# Side-chain replacements in an antibody Fv against a Polaribacter plasmid stabilization protein

A tryptophan on a short N-terminal strand is the landmark of this site on the Polaribacter plasmid stabilization protein. Beside it lie two helices bearing hydrophobic, polar and acidic side chains. Every structure and binding outcome below was computed, and none was measured.

Target sequence: MIIKWTDLAYDSFEDEIDFIINKWNKKEALKFSVLVQGFLILLEENPYLGKMSSYKGFRQFVLSTQTKIWYKIDEKMEIIYISFFWNNKKHPTNLIKYLK

Starting Fv: VH: QVQLVQSGAEVKKPGSSVKVSCKASGGSLRYDTISWVRQAPGQGLEWMGRIIPVYGTANYAQKFQGRVTITADKSTSTAYMELSSLRSEDTAVYYCARSGGGGGNPMLEAMMDVWGQGTAVTVSS VL: DIQMTQSPSSLSASVGDRVTITCRASQSVRKWVSWYQQKPGKAPKLLIYAAGYLQSGVPSRFSGSGSGTDFTLTITSLQPEDFATYYCQQSSRGLSTFGQGTKVEIK

Predicted starting complex, target first:
């Protein structure tokens, strides 16, 4: 399957990078980006690796103690859409907005 | 150490095609992005397109759409760029460059940190 | 295609000078801008990625900043080896564009 990113995925990825730089440093932000890349490689071969959620076909995968990646599979088009990155320290109301 | 080695210089006539190779050593092409960039004499860098070998699909700059074909052979760790209907203004040095982020990771894909030595292509009648 | 406009096209500077090069995108490219140095007869060298991240092995006198449409490369104390041409590059959604380049010459 081909992997594509939504606009929200790009924006939330940038948010996660900024969070990590502020909390730790640029080196840790690069490590996080490499971790994301490792997951994308696994996902390409194993599209159902993430846990099915209760939200409209969204799947989730725990990337780290603070961050989950949420994605959807378009079976018909054979596309995996990276939907957004979620930081556990954000208010839950924001998560519901992303899932609309 | 990852290295990219390109095929040798070529002299071509207008209307013909050129196919430049870019062989990677010390790594797999499957999870990388391979880009092609050219530079005409005295001019700046011009992005032509890229391939993500794991998908086997390529994206091209609009200027080259229809004239360029970028492919990869994962078994030989080699990428190829073919430019057809050559004109004198296609005279340039052609570079390949490698980055991570073959799954669309924007941070790693922007890190073109390994470049080939360049292939001079001269188009003259 | 997104256009990247560099300014200035060329500049003359002395060793020790502070040099600032700007790049403007025709539409937002978020943080996905890289900067490259190129010397005559050689392939480009990555300096900065993701607007402000210094590539390993690049001297700390190089820095980058910006997001959205406006980006800056700064050299805080120009050295003899820094006389070269500099390019910005945007990368977004599998497409890319270079700026036209900025030639930094010895005064």
């Amino acid at each position: 399957m081909i992997i594509k990113w939504t606009d929200l995925a790009y924006d939330s990825f940038e948010d996660e990078i900024d969070f990590i730089i502020n909390k730790w440093n640029k080196k840790e932000a690069l490590k996080f980006s490499v971790l994301v890349q490792g997951f994308l490689i696994l996902l390409e071969e194993n599209p159902y690796l993430g846990k099915m959620s209760s939200y409209k076909g969204f799947r989730q995968f725990v990337l780290s103690t603070q961050t989950k990646i949420w994605y959807k599979i378009d079976e018909k088009m054979e596309i995996i859409y990276i939907s957004f990155f979620w930081n556990n320290k954000k208010h839950p109301t924001n998560l519901i907005k992303y899932l609309k | 150490q990852v290295q990219l080695v390109q095929s040798g210089a070529e002299v071509k006539k207008p209307g013909s095609s050129v196919k430049v190779s870019c062989k990677a050593s010390g790594g797999s092409l499957r999870y990388d992005t391979i880009s092609w960039v050219r530079q005409a004499p005295g001019q700046g860098l011009e992005w032509m397109g890229r391939i993500i070998p794991v998908y086997g699909t390529a994206n091209y700059a609009q200027k080259f759409q229809g004239r360029v074909t970028i492919t990869a052979d994962k078994s030989t760790s080699t990428a190829y760029m073919e430019l057809s209907s050559l004109r004198s203004e296609d005279t340039a040095v052609y570079y390949c460059a490698r980055s991570g982020g073959g799954g669309g990771n924007p941070m790693l894909e922007a890190m073109m940190d390994v470049w080939g030595q360049g292939t001079a292509v001269t188009v003259s009648s | 295609d997104i256009q990247m406009t560099q300014s200035p096209s060329s500049l003359s500077a002395s060793v020790g000078d502070r040099v600032t090069i700007t790049c403007r995108a025709s539409q937002s490219v978020r943080k996905w801008v890289s900067w490259y140095q190129q010397k005559p007869g050689k392939a480009p060298k990555l300096l900065i990625y993701a607007a402000g991240y210094l590539q390993s092995g690049v001297p700390s006198r190089f820095s980058g900043s910006g997001s959205g449409t406006d980006f800056t490369l700064t050299i805080t104390s120009l050295q003899p080896e820094d006389f070269a041409t500099y390019y910005c590059q945007q990368s977004s959604r599998g497409l890319s564009t270079f700026g036209q380049g900025t030639k930094v010459e010895i005064k």

Binder residues are marked HC (heavy chain) or LC (light chain) and numbered sequentially along each chain; unmarked residues belong to the target. Each mutant was made from, and compared with, the best design so far, called the parent.

## HC CDR3 and neighbouring LC loops

The HC N105->T/HC P106->A/LC Y53->W mutant was predicted to bind far less tightly than the parent. HC N105 had hydrogen-bonded to the side chain and backbone of S33, and HC P106 had rested against W5, Y10 and F13. The threonine met F13 instead, the alanine made no stable contact, and LC W53 kept K26 but lost I21. The binder shifted, breaking the backbone hydrogen bond from HC G103 to W5.

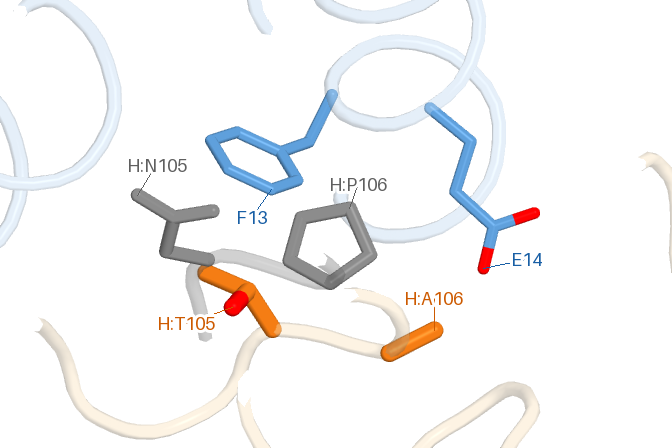
HC N105->T/HC P106->A near F13 and E14, with the old binder overlaid on the new pose; old side chains are gray, new ones orange and target residues blue. Each close-up shows one of several predicted models, with close polar atoms joined by dashes; the text goes by what most predictions agree on, which may be fewer bonds.

For HC N105->V/HC P106->I, the prediction was much poorer binding. Valine, whose side chain cannot hydrogen-bond, lay against F13, while isoleucine found no lasting partner. The pose again moved and lost the W5 bond, suggesting that hydrophobicity alone could not substitute for this asparagine–proline pair.

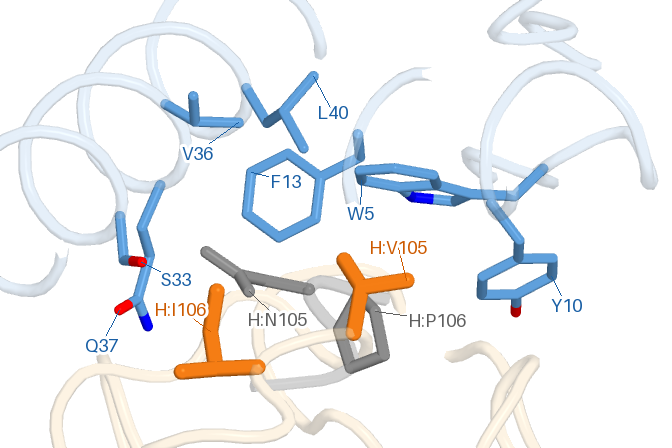
HC N105->V/HC P106->I with W5, Y10, F13 and S33.

As far as modelled binding went, HC L108->W/LC G52->W/LC R93->V was strongly detrimental. HC L108 had touched S33, V34 and Q37; the tryptophan reached F13, I17, L30 and S33 in a shifted pose. LC position 52 lost its backbone bond to K26, and LC position 93 lost a salt bridge to D7 and packing against Y10. No single replacement could be blamed.

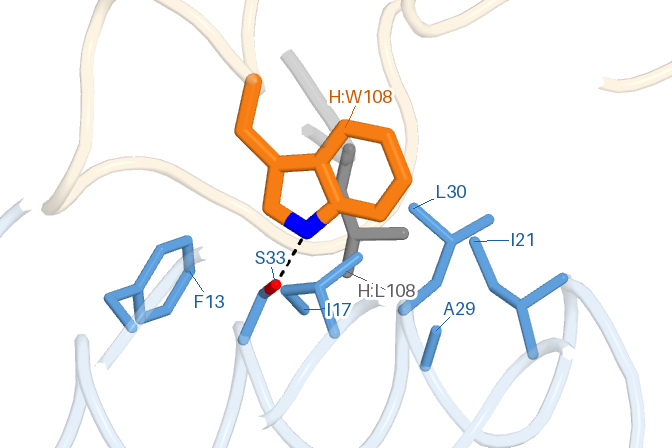
HC L108->W among F13, I17, L30 and S33, with the old binder overlaid on the new pose.

The HC N105->K mutant was a much weaker predicted binder than the parent. It could not be placed reliably on the target, so its contacts were unknown. A long, charged lysine probably could not reproduce the short amide's paired bonds to S33.

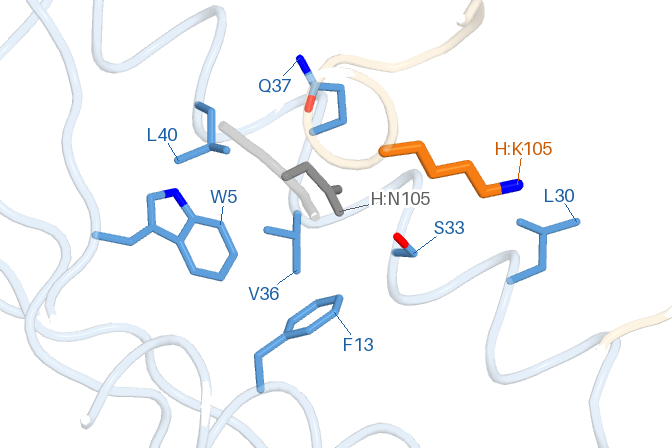
HC N105->K near S33, V36 and Q37, with the mutant overlaid on the parent's pose.

## The Q37–E44 helix and the L30 edge

The HC G103->N/LC G52->N mutant was predicted to bind more tightly than the parent. Both positions kept their backbone hydrogen bonds, to W5 and K26 respectively. HC N103 added a bond to Q37 and contact with I3 and L40, while HC Y55 gained a bond to E44. These additions may explain the gain, although neither replacement was tested alone. Both were carried forward.

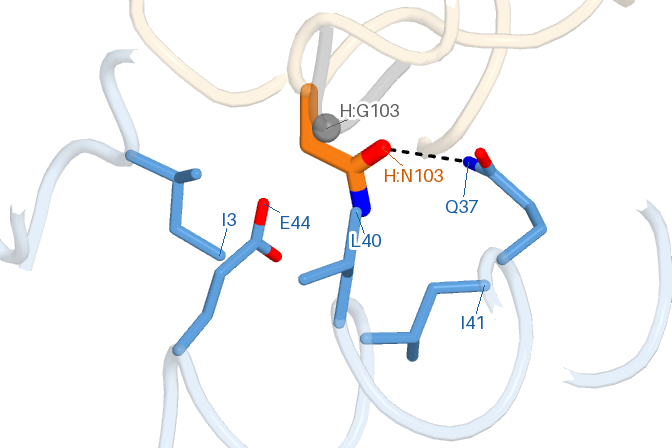
HC G103->N beside I3, Q37 and L40.

For HC Y31->R/HC M107->L/LC S92->Y, the calculation indicated improved binding. HC R31 preserved the tyrosine's contact with I41 and added a salt bridge to E44, a plausible benefit at this acidic helix end. HC L107 retained S33 but lost F13 and L30, and LC position 92 had no consistent contact before or after. LC R93 gained a bridge to D11. All three replacements entered the parent, their individual contributions unresolved.

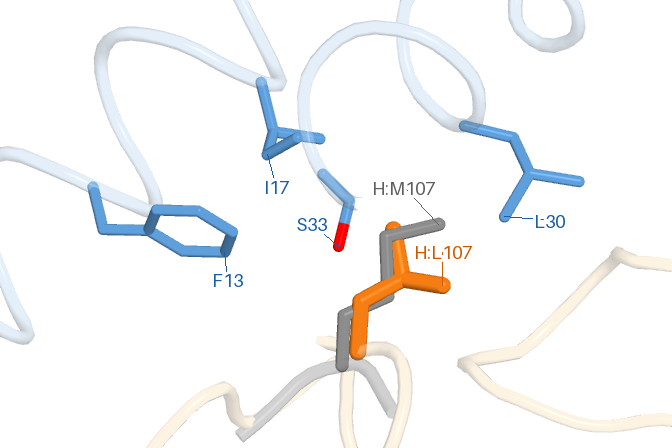
HC M107->L with F13, I17, L30 and S33.

In terms of predicted binding, LC Y49->S was detrimental. This framework tyrosine had only grazed L30, and serine made no lasting contact. Elsewhere, HC R30 lost its bridge to E45, while HC L107 gained F13 and L30. The contacts offered no clear explanation; the ring may have supported nearby loops.

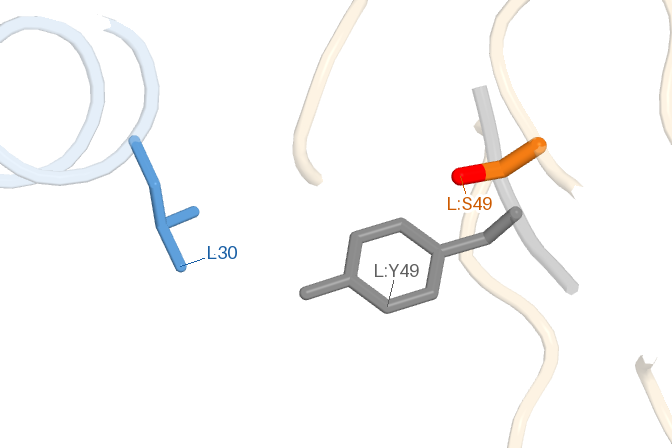
LC Y49->S near L30.

The HC L107->M/HC L108->K/LC Y49->L mutant was computed to be a weaker binder than the parent. The two HC positions still touched S33 and Q37 respectively, but LC L49 lacked the slight L30 contact, and HC Y55 stopped packing against E44. Losing the LC Y49 ring again, or placing a charge beside neutral Q37, might have been responsible.

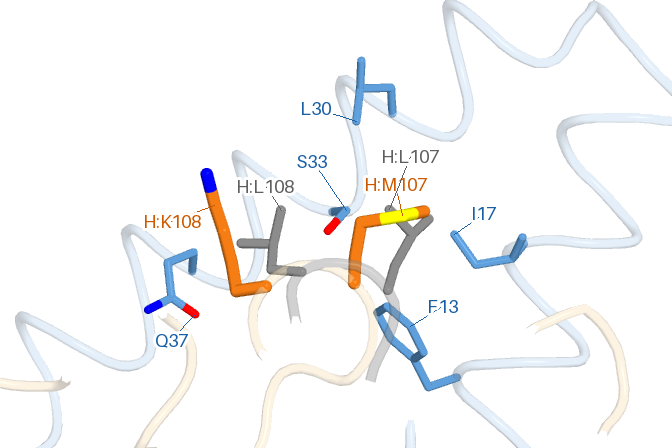
HC L107->M/HC L108->K with L30, S33 and Q37.

## The N-terminal strand and the acidic helix

The HC Y55->W/HC N105->S/LC R93->D mutant was expected to bind far less tightly than the parent. No dependable pose emerged. In the parent, HC Y55 had bonded to the I3 backbone and E44, HC N105 to S33, and LC R93 to D7 and D11. An aspartate facing those two carboxylates would probably be repelled, but any of the replacements could have contributed.

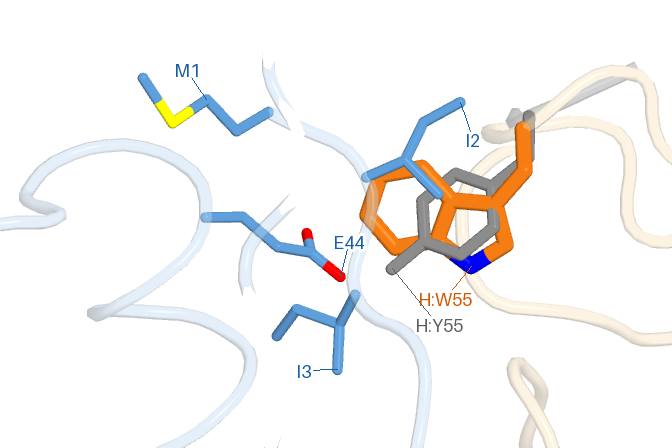
HC Y55->W near I2, I3 and E44, with the mutant overlaid on the parent's pose.

For HC N103->T/LC Y53->H/LC R93->S, the modelled result was much poorer binding. HC T103 kept W5, Q37 and L40 but lacked the parent's bond to E44. LC H53 still touched K26, without the tyrosine's bond to its backbone or the contact with L30. LC S93 gave up D7, D11 and Y10. Each smaller side chain thus reached less of the target.

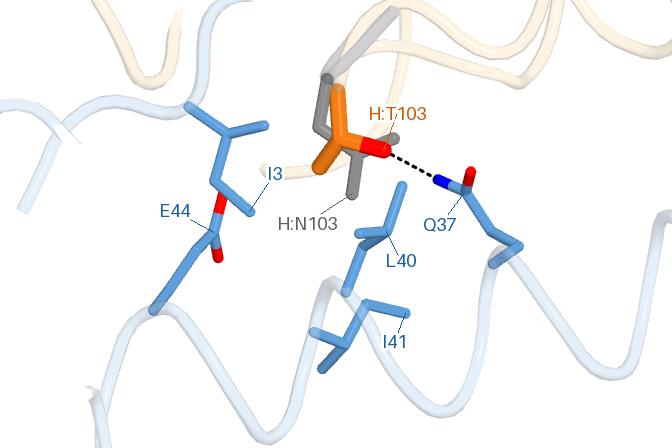
HC N103->T with Q37, L40 and E44.

For predicted binding, HC Y55->W/HC G101->L/HC N103->Q was highly detrimental. HC W55 retained I2 and E44 but exchanged the I3 backbone bond for packing, and HC Q103 kept its hydrogen bonds but lost L40. HC L101 packed against Q37 and made a backbone bond to it, where glycine had only brushed it. These modest changes did not explain so large a decline, though three enlarged side chains may have strained the loops.

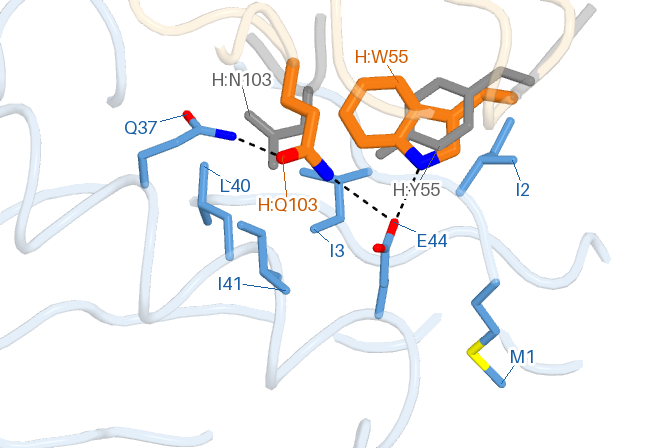
HC N103->Q/HC Y55->W with I2, I3, Q37, L40 and E44.

The LC R93->G mutant was modelled as a far weaker binder than the parent. Removing this side chain erased the bridges to D7 and D11 and the packing on Y10; the HC R30 bridge to E45 also disappeared. This isolated replacement suggested that loss of the arginine had also hurt the valine, aspartate and serine mutants.

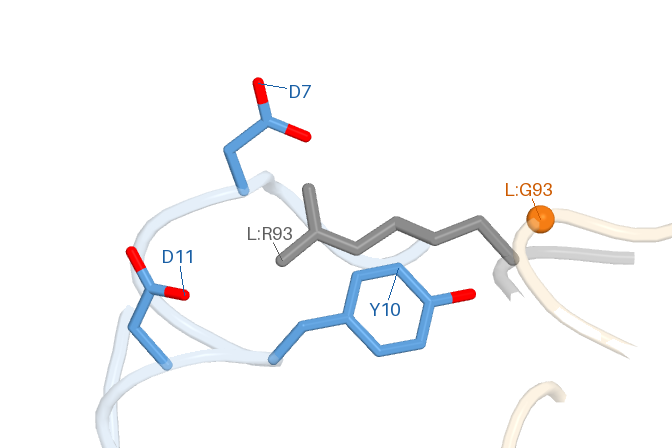
LC R93->G facing D7, Y10 and D11.

The LC R30->Y mutant was predicted to bind more tightly than the parent. Arginine had bridged D11 and D15 and touched E14. Tyrosine lay along E14, I17 and D18, hydrogen-bonding to D18 and the E14 backbone. LC R93 gained a bridge to E14, while the LC K31–D18 bridge and HC N103–E44 bond lapsed. A polar ring lying along the helix apparently outweighed the lost charge pairs, and the replacement was retained.

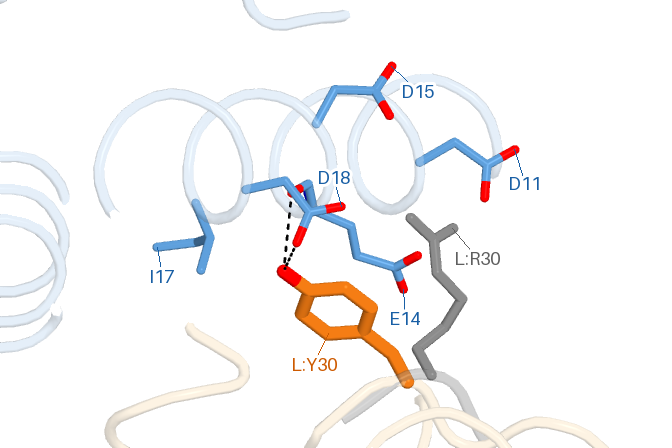
LC R30->Y with D11, E14, D15, I17 and D18.

## HC CDR3 around Q37

For HC L108->I, predicted binding was essentially unaffected. Both isomers packed against Q37, so branching seemed to matter little here. HC N103 regained I3 and E44 without evident benefit, and the parent was kept.

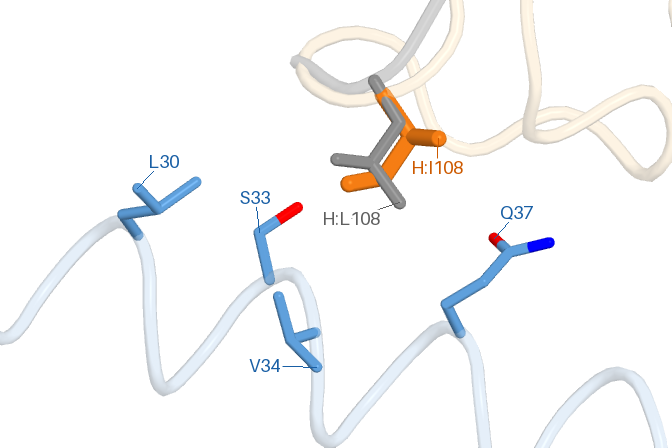
HC L108->I with S33, V34 and Q37.

As far as computed binding went, HC N103->G/LC N52->F was neutral. HC G103 kept the W5 backbone bond but lost Q37 and L40, while the HC G102 backbone picked up Q37. LC F52 traded the K26 backbone bond for packing against I21 and K26. Gains may have offset losses, and neither replacement was adopted.

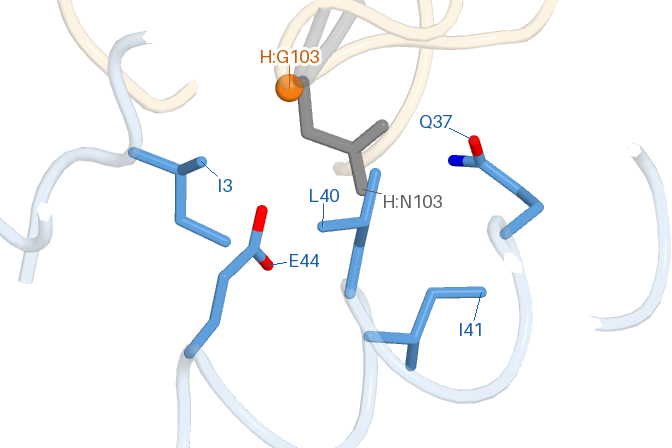
HC N103->G with I3, Q37 and L40.

## The complete interface

The best design overall carried HC Y31->R/HC G103->N/HC M107->L/LC R30->Y/LC G52->N/LC S92->Y. It had a confidently modelled interface and was predicted to bind far better than the starting Fv.

Final Fv: VH: QVQLVQSGAEVKKPGSSVKVSCKASGGSLRRDTISWVRQAPGQGLEWMGRIIPVYGTANYAQKFQGRVTITADKSTSTAYMELSSLRSEDTAVYYCARSGGGNGNPLLEAMMDVWGQGTAVTVSS VL: DIQMTQSPSSLSASVGDRVTITCRASQSVYKWVSWYQQKPGKAPKLLIYAANYLQSGVPSRFSGSGSGTDFTLTITSLQPEDFATYYCQQSYRGLSTFGQGTKVEIK

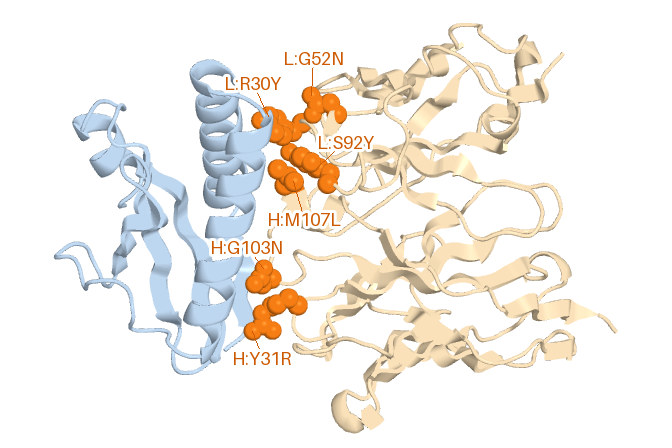
The final complex, with the target pale blue, the binder pale orange and side chains that differ from the start as orange spheres.

The predictions favored a short amide at HC 105 bonding to S33, next to a proline at HC 106 against W5, Y10 and F13. Along the acidic helix, they favored arginine at LC 93 for D7, D11 and E14, but tyrosine at LC 30 for E14, I17 and D18. With less direct evidence, they supported arginines at HC 30 and HC 31 facing E45 and E44, and tyrosines at HC 55 and LC 53 bonding to the I3 and K26 backbones.

HC 108 accepted leucine or isoleucine. HC 103 and LC 52 tolerated a joint change that preserved the backbone bond to W5. The predictions argued against replacing the HC N105–P106 pair, removing the LC R93 side chain, shrinking LC Y49, or introducing several bulky residues at once.